# Fitting a nanobody to a helix and a strand edge on a Caulobacter DUF6883 protein

How do you grip a surface built largely from small, nonpolar side chains? This site on a DUF6883 domain-containing protein from Caulobacter combines an alanine-rich helix, a phenylalanine-rich strand and a loop bearing an aspartate. A binder has to cover the greasy parts while satisfying the nearby charge and backbone groups.

Target: MKLPGGESVQIDPRKLVDYALSPTHPVGKHKARLFASRLGLTQADAPALEAALRIAAASQDATLIKSDAWGQRWQIDFMFQFGALSAMITSGWIVPADGSAVRLTSVFIARDPG

Starting nanobody: QVQLQESGGGLVQSGGSLRLSCAASRNIFSFYSMGWYRQAPGNQRELVASISSGGSTNYVDSVKGRFTISRDIAENTVYLQMNSLNPEDTAVYYCKGYLVSGFIVDSYWGKGTQVTVSS

Backbone model:
Amino acid sequence: MKLPGGESVQIDPRKLVDYALSPTHPVGKHKARLFASRLGLTQADAPALEAALRIAAASQDATLIKSDAWGQRWQIDFMFQFGALSAMITSGWIVPADGSAVRLTSVFIARDPG
Amino acid sequence: QVQLQESGGGLVQSGGSLRLSCAASRNIFSFYSMGWYRQAPGNQRELVASISSGGSTNYVDSVKGRFTISRDIAENTVYLQMNSLNPEDTAVYYCKGYLVSGFIVDSYWGKGTQVTVSS
Repeated sequence: MKLPGGESVQIDPRKLVDYALSPTHPVGKHKARLFASRLGLTQADAPALEAALRIAAASQDATLIKSDAWGQRWQIDFMFQFGALSAMITSGWIVPADGSAVRLTSVFIARDPG
Repeated sequence: QVQLQESGGGLVQSGGSLRLSCAASRNIFSFYSMGWYRQAPGNQRELVASISSGGSTNYVDSVKGRFTISRDIAENTVYLQMNSLNPEDTAVYYCKGYLVSGFIVDSYWGKGTQVTVSS
């Protein structure tokens, strides 16, 4: 299945810069540490992660996780290469019930199953 | 080989202006995003302004209304017009570009140009 509306998604740059890639955010710093260690990708590299997320939303198979009165939550996993390093990325998306644009809700380095 | 070369830095008095240039060895529209970054002594390198291949621009709050990023196809050059400079803008300024092929992203830095704003 593909993410409904995935060709025209919204990615709030603050969700990347001020959260997922932020070394000082109280919660997001744990995500940022993994991006830095696994990919060498830091807060300044938010454009690289955004590019990969837009391609993933438009092209990759997505999994419907939850559907309720507020909308649908979807997950997309994809292998991302930044320079010489690679890691599996997990991204969360919401397709709002009110018909507004699909938007990124979360992004992080996928956990190893071990 | 992708090469980026900055120029236009120098010493300027507070309130003054400078225009930085970043010349590229390949078509500047082939980058997913190009941008200007700066690093003051003792600090991490930070984004200042970026421009996407489609022309969308982004600025950090501290430079909005004072700095303008732009492109010139004929010169194959990305510019940063810096107005109303203050001493806190003193830094080495770097040009950066991202090339995207599917889920593979590579980035390229210029060598940097010094901007010094005297009080």

Every structure and binding effect here is computed, not measured. Numbering is sequential along each chain, not an antibody scheme. All edits are in the nanobody, and each mutant is compared with the parent, meaning the best design so far.

## Mutant 1

Tyr98 to Ala with Phe103 to Leu ranks far worse, and yields no reliable pose. In the parent's CDR3, Tyr98 hydrogen-bonds to target Asp45 and the Ala44 backbone, while Phe103 lies against target Ala52, Ile55, Ala56, Gln60 and Phe78. Removing both rings probably sacrifices too much buried surface.

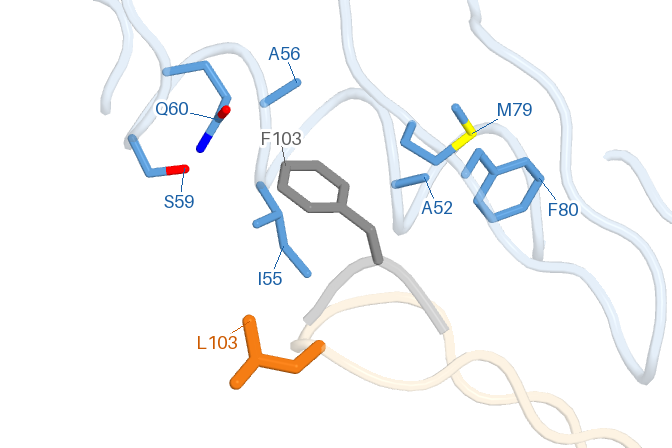
Phe103 to Leu overlaid on the parent's pose near target Ile55, Ala56 and Gln60, with the old side chain gray, the new one orange and target residues blue. Dashes in these pictures mark polar contacts in a single prediction; some don't hold up in repeat predictions, and the text doesn't count them.

## Mutant 2

With Tyr98 to Phe and Ile104 to Thr, predicted binding is stronger, and this becomes the parent. Phe98 gives up the hydrogen bonds and target Phe82 but still covers Asp45, Pro47 and Ala48. Thr104 keeps the contact with target Gln81.

Elsewhere, binder Lys96 now hydrogen-bonds to the target's Ala44 backbone and Tyr32 to its Glu50, while Trp109 meets Ala44. The hydroxyl at 98 looks dispensable, though neither edit can be credited alone.

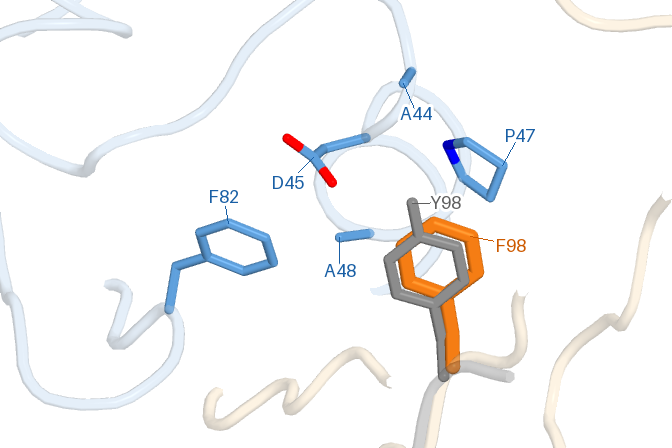
Tyr98 to Phe beside target Asp45, Pro47 and Ala48.

## Mutant 3

Tyr32 to Val plus Asp106 to Glu is expected to hurt badly, with no dependable complex. Asp106 only grazes target Gly83, whereas Tyr32, in CDR1, touches target Ala51 and hydrogen-bonds to Glu50. Losing the tyrosine is the likelier cause.

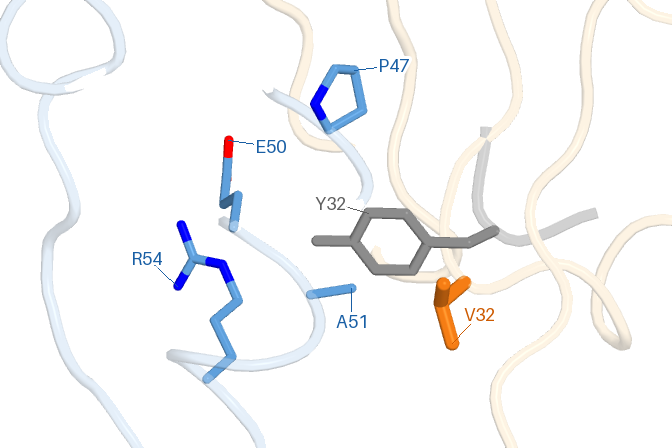
Tyr32 to Val near target Glu50 and Ala51.

## Mutant 4

Predicted affinity decreases sharply for Ser33 to Val with Phe98 to Met, and the pose becomes uncertain. Ser33 only brushes target Pro47, while Phe98 rests against it. A flexible methionine may be a poor substitute for a flat ring.

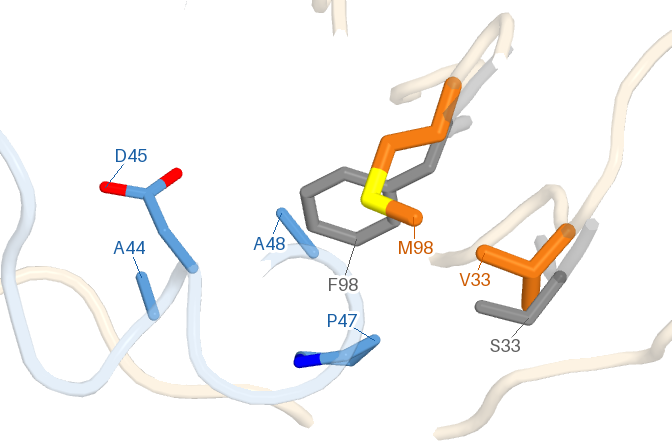
Phe98 to Met and Ser33 to Val around target Pro47 and Ala48.

## Mutant 5

Phe98 to Pro and Val100 to Ile together rank much worse, without a trustworthy pose. Proline removes the ring and constrains the CDR3 backbone, and isoleucine adds bulk where Val100 meets target Ala51. Either could be responsible.

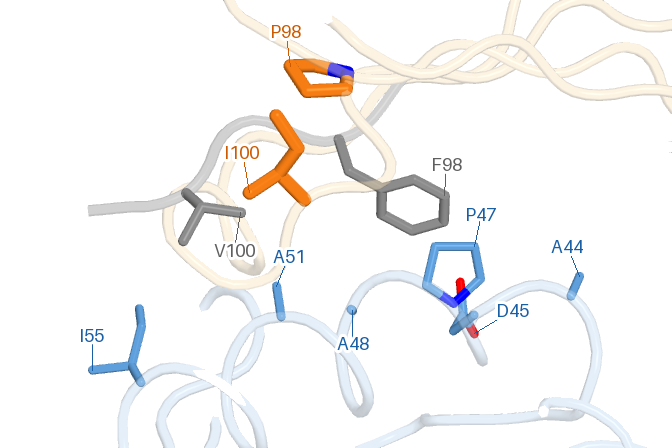
Val100 to Ile and Phe98 to Pro overlaid on the parent's pose near target Pro47, Ala48 and Ala51.

## Mutant 6

Val105 to Tyr alone makes predicted binding far weaker, leaving no credible complex. The valine nestles among target Ala48, Phe80 and Phe82, and its backbone hydrogen-bonds with those of Gln81 and Gly83. Tyrosine is probably too large to preserve that pairing.

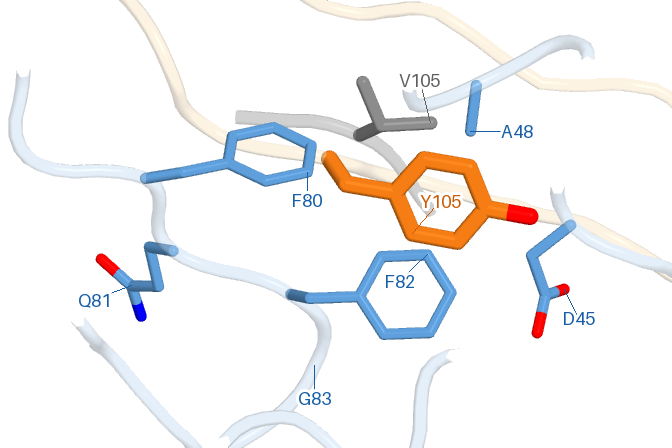
Val105 to Tyr beside target Ala48, Phe80 and Phe82.

## Mutant 7

Gly102 to Met also ranks far worse, and cannot be placed reliably. The glycine just skims target Ile55. Methionine may crowd the helix, or the loop may need a backbone shape that glycine adopts more easily.

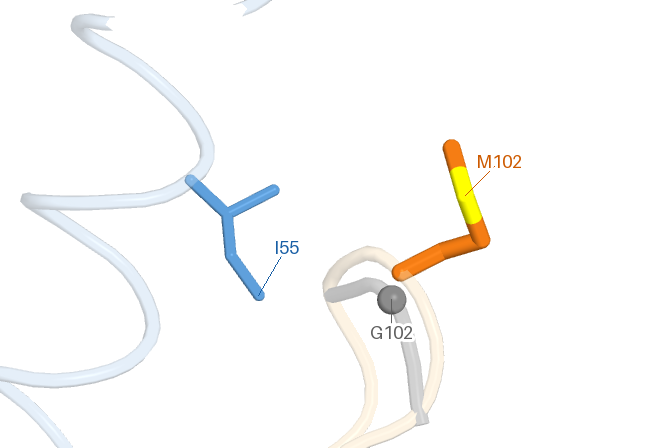
Gly102 to Met next to target Ile55.

## Mutant 8

Combining Phe98 to Leu, Thr104 to Glu and Val105 to Tyr greatly decreases predicted affinity, and no convincing pose emerges. Tyr105 was damaging by itself, so this says little about the leucine or about putting a charge beside target Gln81.

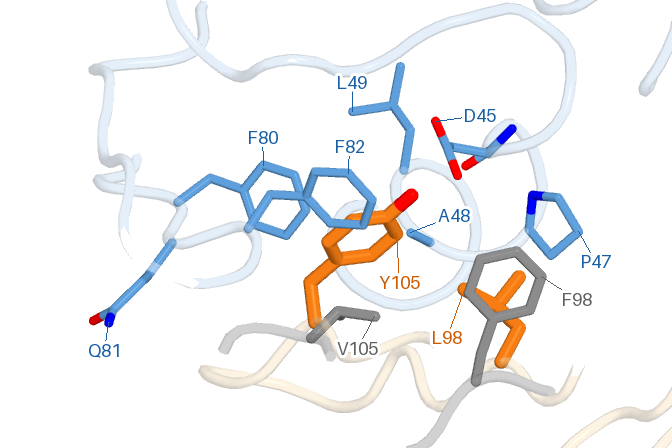
Val105 to Tyr and Phe98 to Leu overlaid on the parent's pose near target Pro47, Ala48 and Phe82.

## Mutant 9

Phe103 to Trp, Thr104 to Ser and Asp106 to Asn are jointly expected to hurt a great deal, and the pose is unresolved. Phe103 sits between the target's helix and strand, where tryptophan may not fit, although the other edits could contribute.

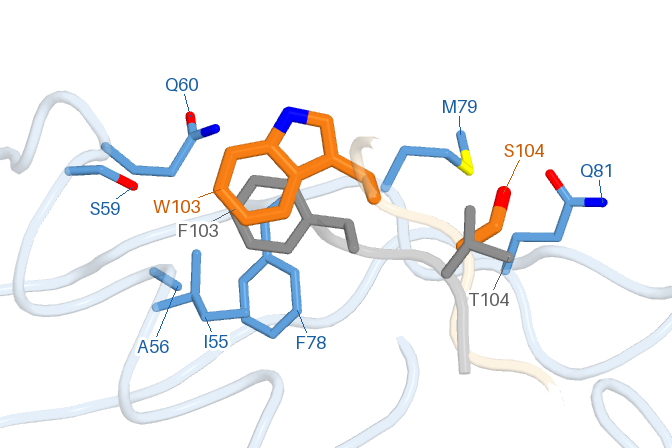
Phe103 to Trp and Thr104 to Ser near target Ile55, Phe78 and Gln81.

## Mutant 10

Ser101 to Asn ranks better and becomes the parent. Neither side chain touches the target consistently, and the hydrogen bonds from binder Tyr32 to target Glu50 and from Lys96 to target Ala44 disappear. The contacts don't explain the gain, though CDR3 shape might.

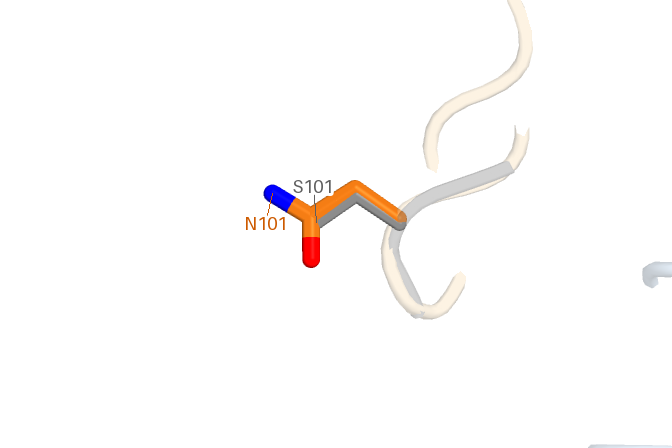
Ser101 to Asn, with no target residue close enough to draw.

## Mutant 11

For Lys96 to Phe with Phe103 to Ile, predicted binding is weaker and the pose changes. The salt bridge from Lys96 to target Asp45 is gone. Ile103 loses the ring's packing, and its backbone pairs with target Met79 instead of Gln81. Both original residues plausibly help position CDR3.

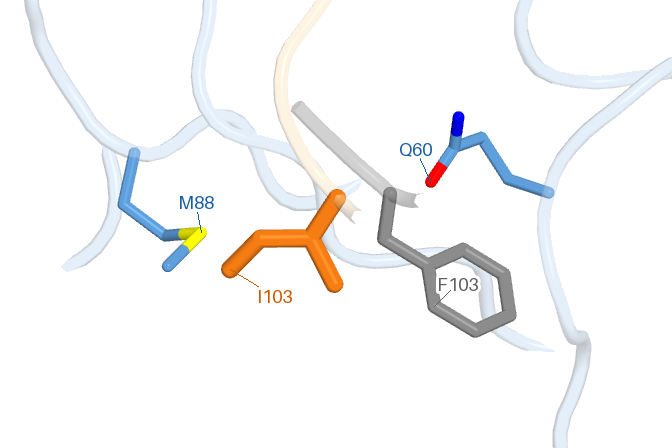
Phe103 to Ile, with the parent overlaid on the new pose, near target Gln60 and Met88.

## Mutant 12

Ser33 to Leu leaves predicted affinity about unchanged, so the parent stays. Leucine makes fuller contact with target Pro47 than serine does, a sensible nonpolar match that brings no clear benefit by itself.

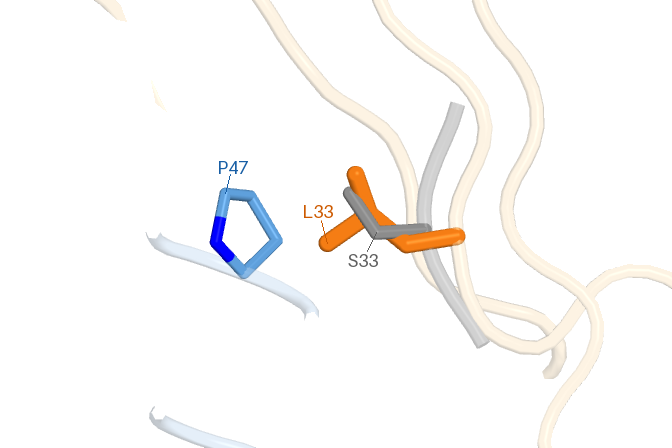
Ser33 to Leu beside target Pro47.

## Mutant 13

Tyr32 to Phe with Val100 to Glu ranks much worse, and loses any reliable placement. Both parent residues touch target Ala51. A carboxylate on that nonpolar patch, close to target Glu50, seems more disruptive than a missing hydroxyl, but the edits aren't separated.

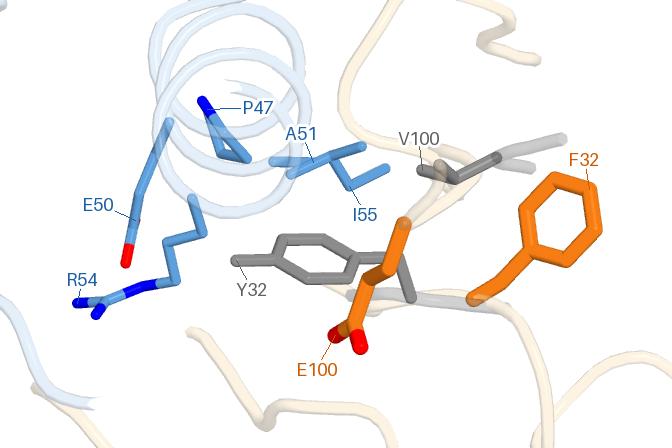
Tyr32 to Phe and Val100 to Glu overlaid on the parent's pose near target Glu50 and Ala51.

## Mutant 14

With Tyr32 to Arg, Phe98 to Tyr and Phe103 to Ile, predicted binding is far weaker and the complex is uncertain. The starting design accommodates Tyr98, so suspicion falls mainly on the rings lost at 32 and 103, which both lie against the target helix.

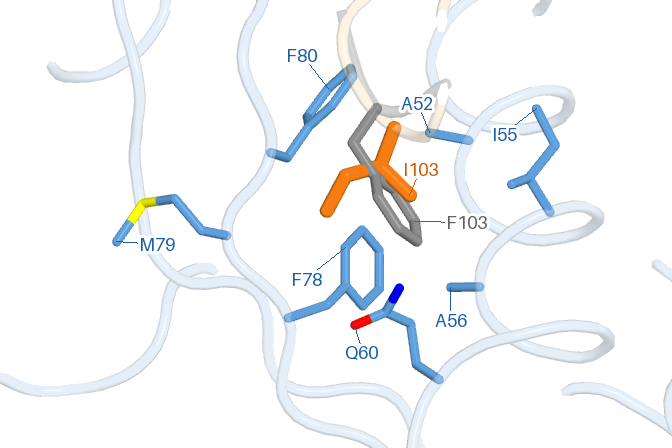
Phe103 to Ile near target Ala52, Ile55 and Phe78.

## Mutant 15

Ser30 to Asp ranks about level with the parent and isn't kept. This CDR1 position makes no lasting target contact either way. Binder Tyr32 regains its hydrogen bond to target Glu50, which suggests that bond matters little.

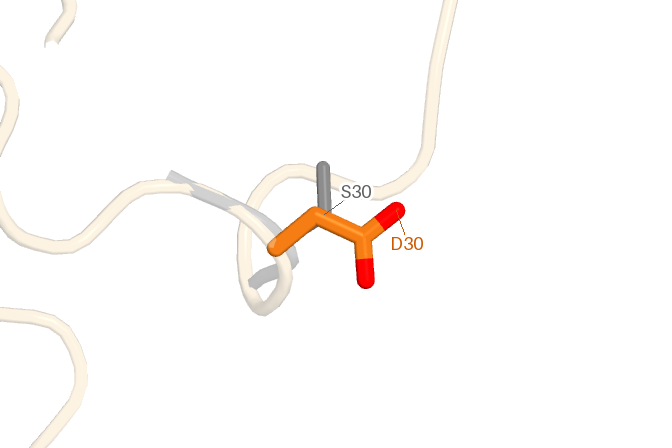
Ser30 to Asp, with no target residue near enough to show.

## Mutant 16

Predicted affinity increases with Ser33 to Leu, Met34 to Ile and the binder's Ser52 to Asn, giving a new parent. Leu33 again rests against target Pro47, while Ile34 and Asn52, the latter in CDR2, make no persistent target contact. Since Leu33 alone was neutral, one or both probably help indirectly, perhaps by supporting the loops.

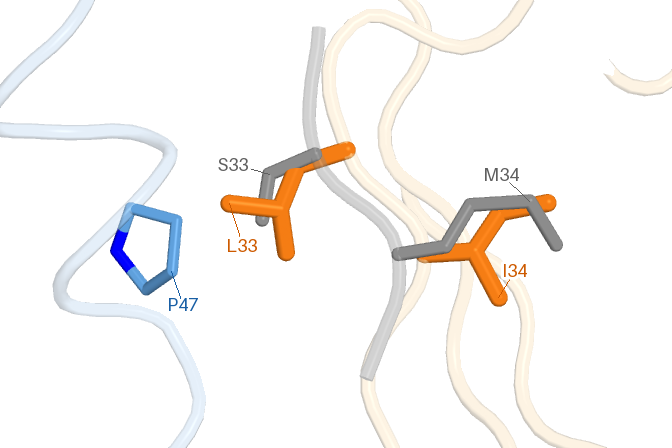
Ser33 to Leu and Met34 to Ile, with target Pro47.

## Mutant 17

Phe98 to Met plus Phe103 to Met ranks far worse. Met103 retains the ring's partners, but Met98 loses target Asp45, and binder Val100 slips off target Ala51. Flexible chains may reach much the same residues without fitting as snugly.

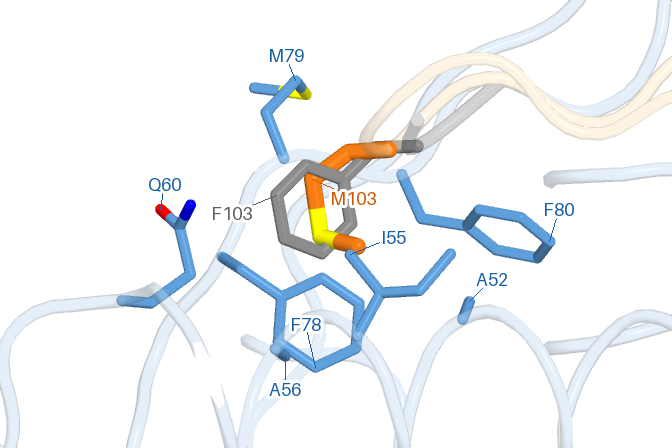
Phe103 to Met among target Ala52, Ile55, Ala56 and Phe78.

## Mutant 18

Phe98 to Leu by itself is expected to hurt severely. Leucine keeps target Pro47 and Ala48 but loses Asp45, and binder Phe103 parts from target Ala52. A restored hydrogen bond from Lys96 to the target's Ala44 backbone doesn't compensate. Position 98 appears to need a ring, beyond mere hydrophobicity.

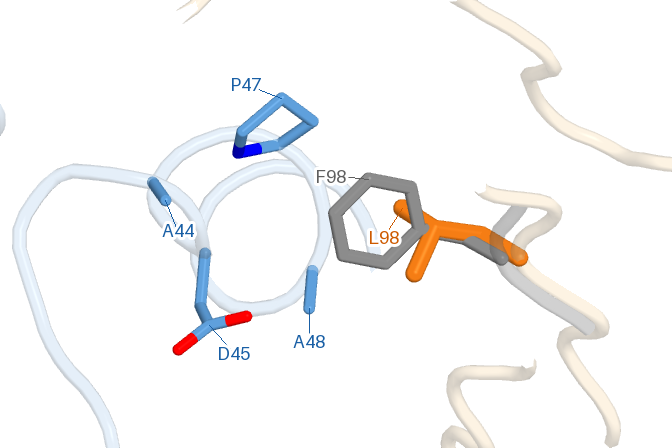
Phe98 to Leu beside target Asp45, Pro47 and Ala48.

## Mutant 19

Tyr32 to Leu makes predicted binding much weaker. Leucine still touches target Ala51, but binder Val100 no longer does. The tyrosine may therefore brace CDR3 against the helix as well as making its own contact.

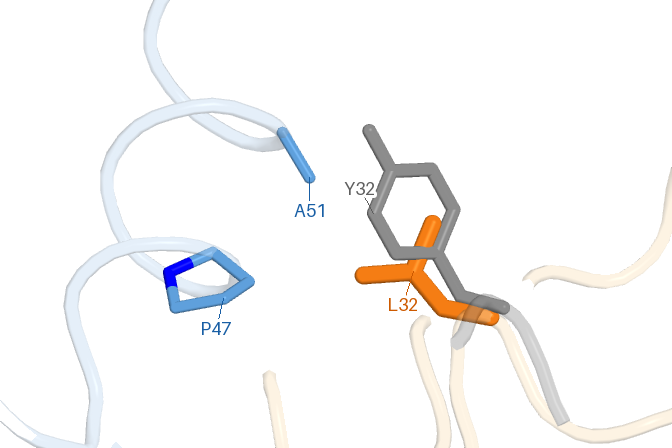
Tyr32 to Leu near target Pro47 and Ala51.

## What this target wants

Mutant 16 is the best design overall, ranking far better than the start with a confidently predicted interface. It carries Leu33, Ile34, Asn52, Phe98, Asn101 and Thr104.

Final nanobody: QVQLQESGGGLVQSGGSLRLSCAASRNIFSFYLIGWYRQAPGNQRELVASINSGGSTNYVDSVKGRFTISRDIAENTVYLQMNSLNPEDTAVYYCKGFLVNGFTVDSYWGKGTQVTVSS

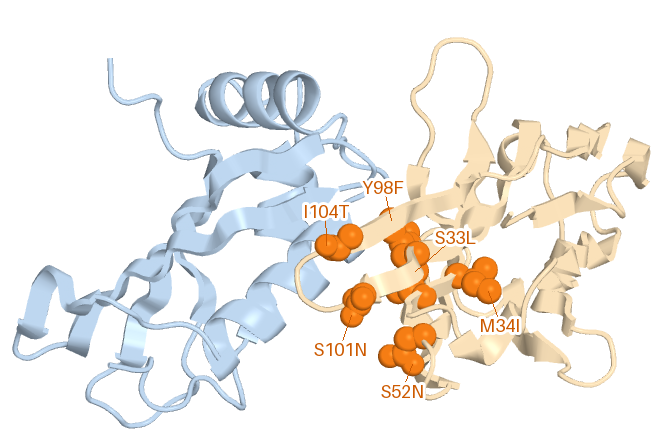
The final complex, with the target pale blue, the binder pale orange and side chains that differ from the start as orange spheres.

The predictions favor aromatic rings against the target helix: Phe98 over its Pro47 and Ala48, and Tyr32 with compact Val100 at its Ala51. Phe103 bridges helix and strand, and is worth keeping, although it was never edited alone.

Along the target strand, they favor a small hydrophobic residue like Val105, with the backbones of 103 and 105 paired to target Gln81 and Gly83. At the target loop, the preferred designs retain Lys96 opposite Asp45 and framework Tyr37 hydrogen-bonded to the Ala44 backbone.

The models argue against aliphatic replacements at 32 or 98, bulk at 102 or 105, and, less certainly, negative charge at 100. Further predicted gains seem likeliest just outside these contacts, around binder positions 34, 52 and 101.